The target is Protein aveugle from Drosophila melanogaster: MGEETINSTQNKTRTKTTRPKAVYLWTVSDVLKWYRRHCGEYTQYEQLFAQHDITGRALLRITDSSLQRMGVTDNRDREAIWREIVKQRLKTDIMEIRDMERLNIY

The starting antibody Fv, with heavy (H:) and light (L:) chains each numbered sequentially: VH: EVQLVQSGAEVKKPGESLKISCKGSGYNFIIYAIGWVRQMPGKGLEWMGDIIPLGNMITYSEKFKVQVTISADKSISTAYLQWSSLKASDTAMYYCARGEFDEDDGDSIILYYWGQGTLVTVSS VL: DIVMTQTPLSLSVTPGQPASISCRSSQSLLDSYGNTYLHWYLQKPGQSPQLLIYKVSNRFSGVPDRFSGSGSGTDFTLKISRVEAEDVGVYYCSQTVRYPFTFGQGTKVEIK

Predicted starting complex, target first:
């Protein structure tokens, strides 16, 4: 029996062939798809992202004050959208760190 | 091996403050979520909130949002659950659990590993 | 909030016999990426909860293959093909598709 005995390394040997496209590669169209999925309650601001040419690279650097200058002026709406952007950045960073740890181990 | 070690049982009086801890080891602490789950005596499980230490991103259940503070100290791989003024109704077992963003393209966190629990008793 | 409803709430099983626990959610647990975030936990007497099944049907590391999960949308089932004495405890289903994350009320499994 002992063919798979290393619990902590099983996740590290698995390779996903359908990994989501990295955010820094996202086009404006990709960002708008993301917006609809995660900020669907705030449809009134969607086209601001198109008007300001917000690519994935821009999404990674946008600030709360950037959203306000773009026209997301309601504090509650801006906070909700900002939290989704921050979450997407964290997921990106976490995935990169996990990838780096896998390469360093193997 | 992944381990979550919680601080010991507490006996407190109403109105007192309390901060309980959850120390993670055997993994990169900052890139995994720590969730807090309450279990009142004889009852089921309730998710209270979680924290992702890397970005200090904290999400609260609305039920608990004004009752507790969730935090983490990355330098000692420790998450905290804190009350400024305990009530008798806070008497419960409190678990921490390590969560992970699913590797598939989704927003979900899955709680894979659990601490041993911290029993908090609040009575006059 | 997504309400998770388990049936039965209590189950008394003869050793070696199968057991089945149902979990229903008030909303679909399928996310916009095609993942279904329904999980099963076991809390043995005096112990912390432990993960058994994640994302409907995936057994967590070290979980015996007598445990299996199935279902989709809003209806899910945990099955134990042959209940053993060590399987006693309270079983919880849980969703993590939408905040706040929620648990079912639990199903207590006993040996008769």
């Amino acid at each position: 029996m002992g063919e798979e005995t290393i619990n902590s390394t099983q996740n590290k040997t698995r390779t996903k062939t359908t990994r989501p496209k990295a955010v820094y590669l996202w086009t404006v169209s990709d960002v708008l798809k993301w917006y609809r999925r995660h900020c669907g309650e705030y449809t009134q601001y969607e086209q601001l992202f198109a008007q300001h040419d917000i690519t994935g690279r821009a999404l990674l650097r946008i600030t709360d004050s950037s959203l306000q200058r773009m026209g997301v002026t309601d504090n509650r709406d801006r906070e909700a959208i900002w939290r989704e952007i921050v979450k997407q950045r964290l997921k990106t960073d976490i995935m990169e760190i996990r990838d780096m740890e896998r390469l360093n181990i193997y | 091996e992944v381990q979550l070690v919680q601080s010991g049982a507490e006996v407190k009086k109403p109105g007192e403050s309390l901060k309980i801890s959850c120390k993670g080891s055997g993994y990169n602490f900052i890139i995994y979520a720590i969730g807090w789950v309450r279990q009142m005596p004889g009852k089921g499980l309730e998710w209270m909130g979680d924290i992702i230490p890397l970005g200090n991103m904290i999400t609260y259940s609305e039920k608990f949002k004004v009752q507790v503070t969730i935090s983490a100290d990355k330098s000692i791989s420790t998450a905290y659950l804190q009350w400024s003024s305990l009530k008798a109704s806070d008497t419960a077992m409190y678990y921490c659990a390590r969560g992970e963003f699913d590797e598939d393209d989704g927003d979900s966190i899955i709680l894979y590993y659990w601490g041993q629990g911290t029993l908090v008793t609040v009575s006059s | 909030d997504i309400v998770m409803t388990q049936t039965p709430l209590s189950l008394s099983v003869t050793p070696g016999q199968p057991a089945s626990i149902s979990c229903r959610s008030s909303q679909s647990l399928l996310d916009s990426y095609g993942n279904t975030y329904l999980h099963w936990y076991l809390q043995k007497p005096g112990q912390s909860p432990q993960l058994l099944i994640y994302k409907v049907s995936n057994r967590f590391s070290g979980v015996p293959d007598r445990f299996s999960g199935s279902g989709s949308g809003t209806d899910f089932t945990l099955k134990i093909s042959r209940v053993e004495a060590e399987d006693v405890g309270v079983y919880y289903c849980s969703q993590t598709v939408r905040y706040p994350f929620t648990f079912g009320q639990g199903t207590k499994v006993e040996i008769k």

All structures and shifts in binding here come from computation, not experiment.

## Trial 1

What happens with H:Ile31→Ser and H:Asp107→Gly? The isoleucine rests against target Ile94, Ile97 and Arg98, while the aspartate bonds to target His38 and Lys91.

Predicted affinity is about the same, so the starting design remains the incumbent. H:Ser31 keeps target Ile94 and gains a backbone hydrogen bond to Arg98, while H:Gly107 loses both bonds. New contacts from H:Leu54 may compensate.

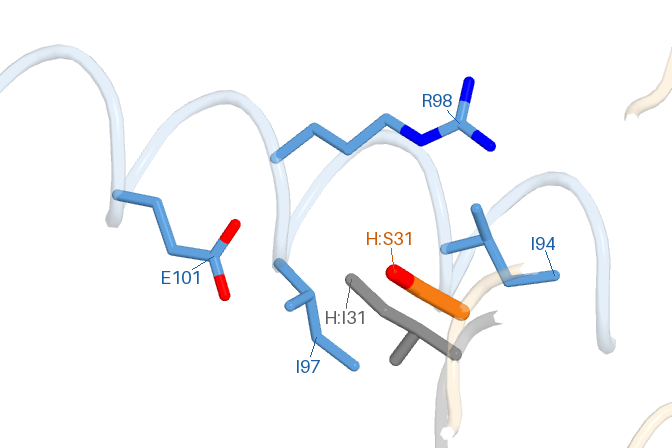
H:Ile31→Ser, with the old side chain gray, the new one orange, and target Ile94, Ile97 and Arg98 blue. Dashes in these pictures mark polar contacts in a single prediction; the text follows the consensus of the predictions, so the two can differ.

## Trial 2

H:Ile52 grazes target Ile94, and L:Ser32 grazes target Arg37. What do H:Ile52→Met and L:Ser32→Tyr do?

They leave predicted affinity essentially level and are dropped. Both settle against those neighbors, but H:Gly106 and H:Asp107 lose their bonds to target Lys91, perhaps cancelling the gain.

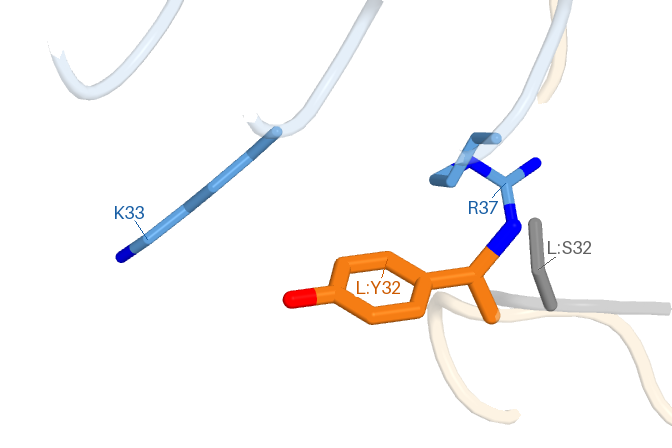
L:Ser32→Tyr beside target Lys33 and Arg37.

## Trial 3

How do H:Ile58→Tyr and H:Glu103→Asp fare? The isoleucine's backbone bonds to target Arg83, and the glutamate forms salt bridges with target Arg98 and Arg102.

Predicted affinity is lower, and the incumbent stays. Those bonds survive, and H:Tyr58 leans on target Arg83, but H:Thr59 loses its hydrogen bond there. That loss or aspartate's shorter reach could be responsible.

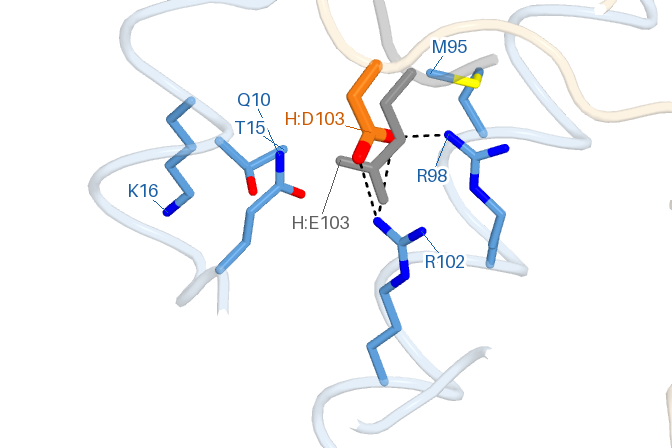
H:Glu103→Asp near target Thr15, Arg98 and Arg102.

## Trial 4

What about three aromatics, H:Ile31→Trp, H:Asp107→Tyr and L:Ser32→Trp? The old residues respectively meet the target's Ile94 patch, bond to its His38 and Lys91, and brush its Arg37.

The incumbent stands, as predicted affinity is far lower. The variant cannot be placed reliably, so its contacts are unknown. The rings may be too bulky together.

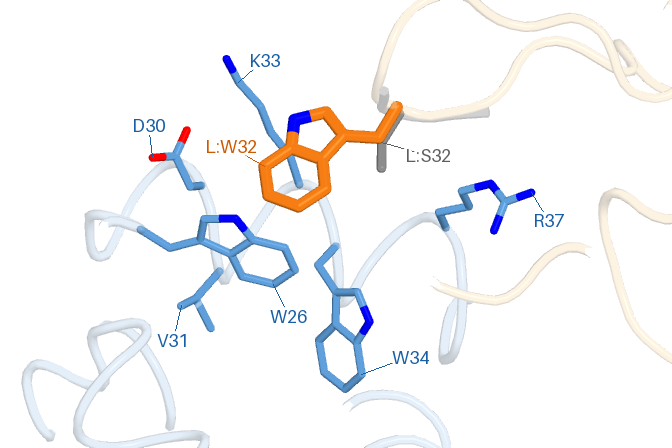
L:Ser32→Trp near target Lys33, Trp34 and Arg37, with the old binder overlaid on the new pose.

## Trial 5

What if H:Ile31→Ser, at the target's Ile94 patch, accompanies H:Glu103→Asp, at its Arg98 and Arg102?

This pair has lower predicted affinity and is discarded. H:Ser31 still meets target Ile94 and Ile97, and H:Asp103 keeps both salt bridges, so the contacts explain little. Two setbacks sharing H:Asp103 suggest that glutamate's length suits this position, though neither isolates it.

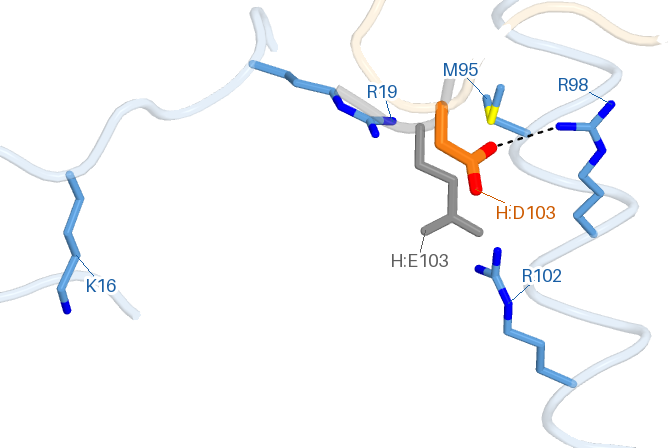
H:Glu103→Asp among target Arg19, Arg98 and Arg102.

## Trial 6

H:Phe101 lies against target Lys91 and Ile94, its backbone bonded to Arg98, while the H:Gly106 backbone bonds to Lys91. What follows from H:Phe101→Glu and H:Gly106→Gln?

Predicted affinity falls, and neither is kept. H:Glu101 pairs with target Arg98, and H:Gln106 reaches target Lys21, Gln88 and Met95. However, the binder shifts and loses its hydrogen bonds to target Arg83, which may outweigh the additions.

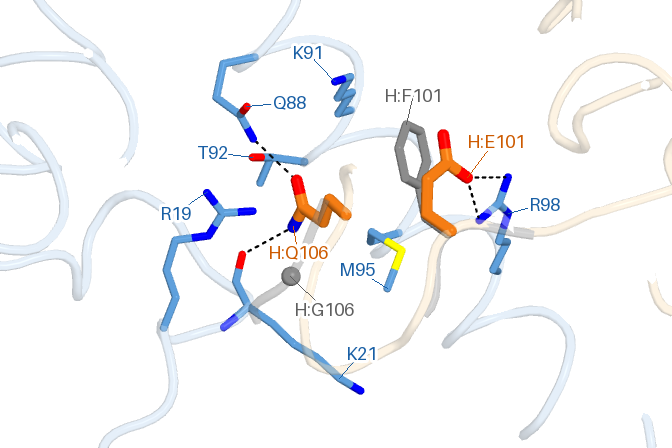
H:Gly106→Gln and H:Phe101→Glu near target Lys21, Gln88 and Arg98, with the old binder overlaid.

## Trial 7

Where do H:Glu100→Trp, H:Asp104→Tyr and L:Ser32→Glu lead? H:Glu100 forms a salt bridge with target Arg98, H:Asp104 has no lasting partner, and L:Ser32 skims target Arg37.

Predicted affinity is higher, making this the new incumbent. In a shifted pose, the tryptophan meets target Ile6, the tyrosine Pro20 and the glutamate Arg37, which also gains a salt bridge from L:Asp31. Burying nonpolar surface plausibly helps, but no single change can claim the credit.

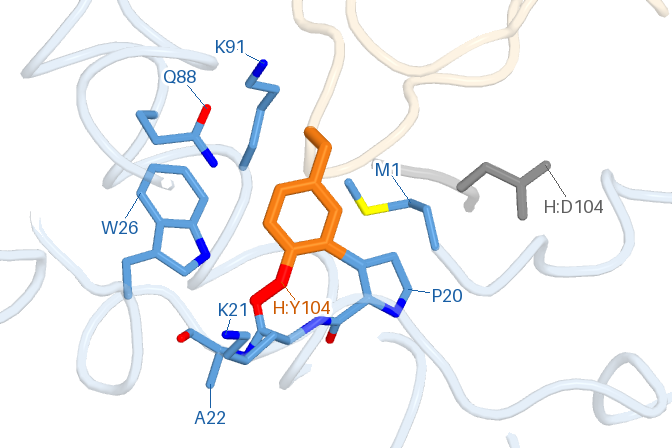
H:Asp104→Tyr near target Pro20 and Lys21, with the old binder overlaid.

## Trial 8

Now H:Ile52 contacts target Leu90, H:Arg98 contacts target Asn7, and L:Ser61 has no regular partner. What comes of H:Ile52→Phe, H:Arg98→Asn and L:Ser61→Asn?

Far lower predicted affinity rules them out. The phenylalanine spans target Leu90 and Ile94, but the asparagines hardly reach the target and the pose moves. Arginine at the base of the third heavy-chain loop often supports its shape, so losing it may matter.

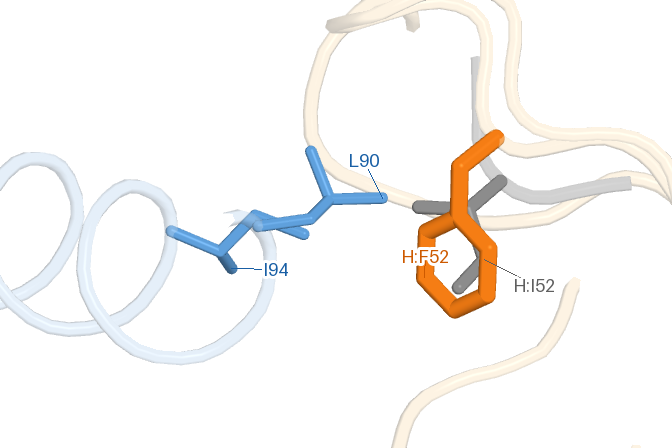
H:Ile52→Phe beside target Leu90 and Ile94.

## Trial 9

What is the effect of H:Tyr104→Glu, L:Asp31→Ser and L:Glu32→Ser? The tyrosine sits on target Pro20, and both acids touch target Arg37, L:Asp31 through a salt bridge.

The incumbent holds, because predicted affinity drops. H:Glu104 pairs with target Arg14 and L:Ser32 hydrogen-bonds to Arg37, which L:Ser31 scarcely reaches. Removing negative charge around that arginine is a possible cost.

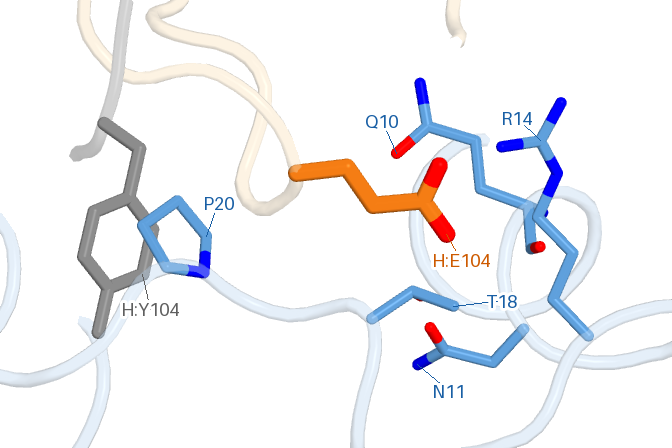
H:Tyr104→Glu near target Arg14 and Pro20, with the old binder overlaid.

## Trial 10

And if only the acids touching target Arg37 change, through L:Asp31→Ser and L:Glu32→Ser?

Again predicted affinity is lower than the incumbent's, so the pair is set aside. L:Ser32 bonds to target Arg37, L:Ser31 disengages, and the pose shifts. These changes suffice for a loss, probably because a neutral hydroxyl replaces a salt bridge poorly.

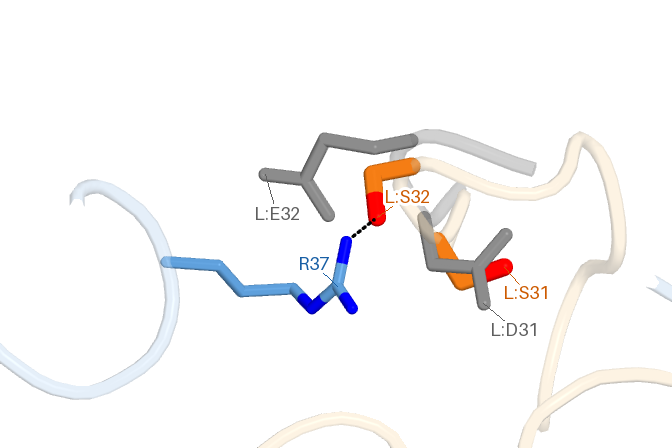
L:Glu32→Ser and L:Asp31→Ser around target Arg37, with the old binder overlaid.

## Trial 11

H:Trp100 touches target Ile6, H:Tyr104 touches target Pro20, and L:Phe60 lacks a stable contact. How does the design respond to H:Trp100→Leu, H:Tyr104→Ile and L:Phe60→Ser?

Predicted affinity hardly moves, and the incumbent remains. Leucine and isoleucine retain those partners, while serine grazes target Glu4. Aromatic rings seem unnecessary for these contacts.

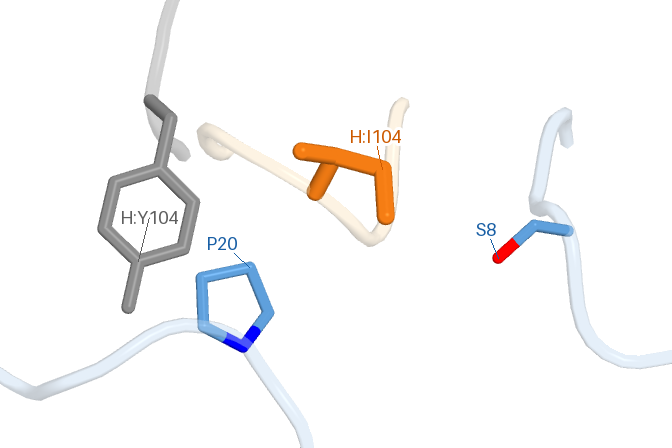
H:Tyr104→Ile near target Ser8 and Pro20, with the old binder overlaid.

## Trial 12

What do H:Phe101→Glu and L:Tyr99→Asp bring? The phenylalanine contacts target Lys91 and, through its backbone, Arg98. The tyrosine just reaches target Lys87.

They bring no clear difference in predicted affinity and are not adopted. H:Glu101 stays against target Lys91, while L:Asp99 finds no partner. As the pose shifts, H:Trp100 covers target Ile94, possibly making up for the missing ring.

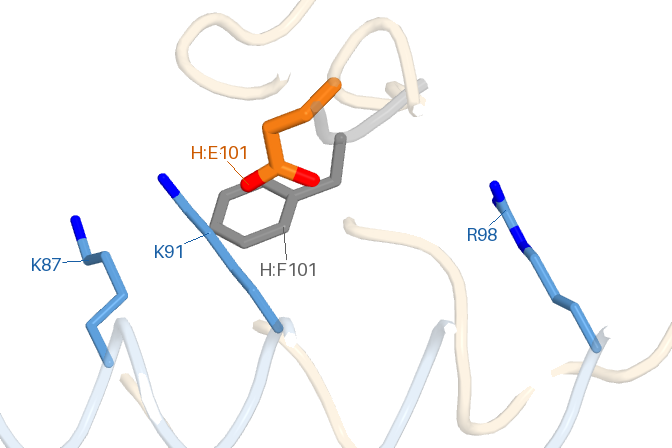
H:Phe101→Glu among target Lys87, Lys91 and Arg98.

## Trial 13

H:Met57 lies along target Arg83, Val86 and Lys87, and L:Glu32 against target Arg37. How do H:Met57→Phe and L:Glu32→Ser compare?

Predicted affinity is slightly higher, and both enter the incumbent. The phenylalanine keeps those contacts and adds target Leu90, suggesting a fuller nonpolar fit. L:Ser32 only brushes target Lys33 and Arg37, hinting that L:Asp31 is the more valuable acid.

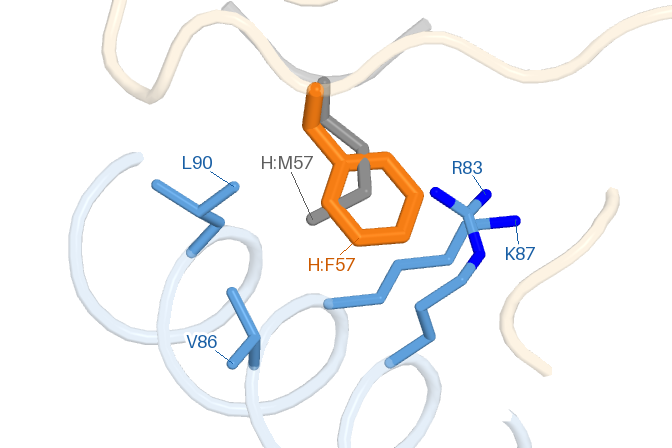
H:Met57→Phe against target Arg83, Val86, Lys87 and Leu90.

## Trial 14

What results from H:Tyr104→Asp and H:Ile110→Gly? The tyrosine lies along target Thr17 through Pro20, hydrogen-bonding to the backbone, while the isoleucine makes no persistent contact.

A slight rise in predicted affinity carries both forward. H:Asp104 merely skims target Thr18 and Pro20, and H:Gly110 has no partner, so local contacts do not explain it. The shifted pose may help, as L:Ser32 and L:Tyr33 now bond to the backbone of target Lys33 and Trp34.

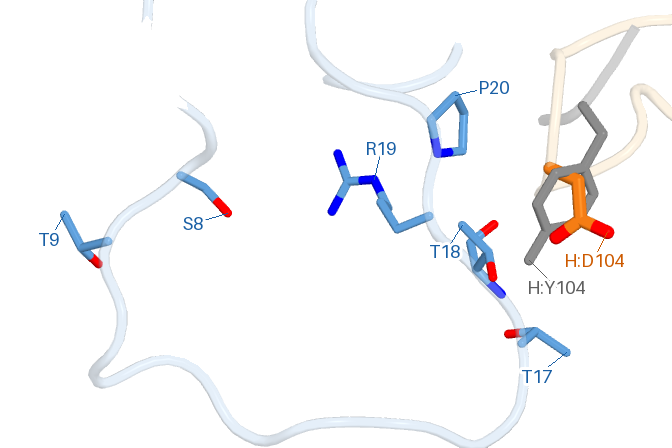
H:Tyr104→Asp near target Thr18 and Pro20, with the old binder overlaid.

## What the predictions favor

This last incumbent is the best design overall: VH: EVQLVQSGAEVKKPGESLKISCKGSGYNFIIYAIGWVRQMPGKGLEWMGDIIPLGNFITYSEKFKVQVTISADKSISTAYLQWSSLKASDTAMYYCARGWFDEDDGDSIGLYYWGQGTLVTVSS VL: DIVMTQTPLSLSVTPGQPASISCRSSQSLLDSYGNTYLHWYLQKPGQSPQLLIYKVSNRFSGVPDRFSGSGSGTDFTLKISRVEAEDVGVYYCSQTVRYPFTFGQGTKVEIK

Its predicted affinity is far higher than the starting design's, although only H:Met57→Phe, H:Glu100→Trp and H:Ile110→Gly remain.

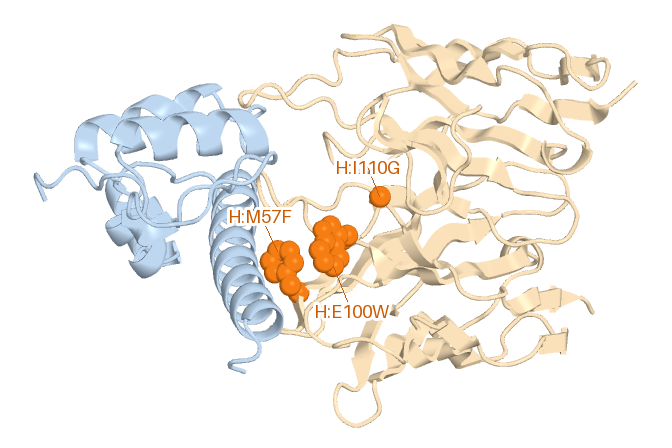
The final complex, with the target pale blue, the binder pale orange, and side chains differing from the start as orange spheres.

The predictions favor nonpolar side chains at H:31, H:54, H:57 and H:101, covering the target's helical surface from Val86 to Ile97, though H:31 and H:101 tolerate polar replacements in some combinations. Acids at H:103, H:107 and L:31 complement target Arg98, Lys91 and Arg37. H:Ile58 and H:Thr59 hydrogen-bond to target Arg83, while L:Tyr33 covers target Lys33, Trp34 and Arg37. A nonpolar H:100 also appears suitable.

They disfavor shortening H:Glu103, removing both acids beside target Arg37, and introducing large aromatics at H:31, H:107 and L:32 together. Replacing H:Arg98 or H:Gly106 also warrants caution, although these, like H:Glu103, change only alongside other positions.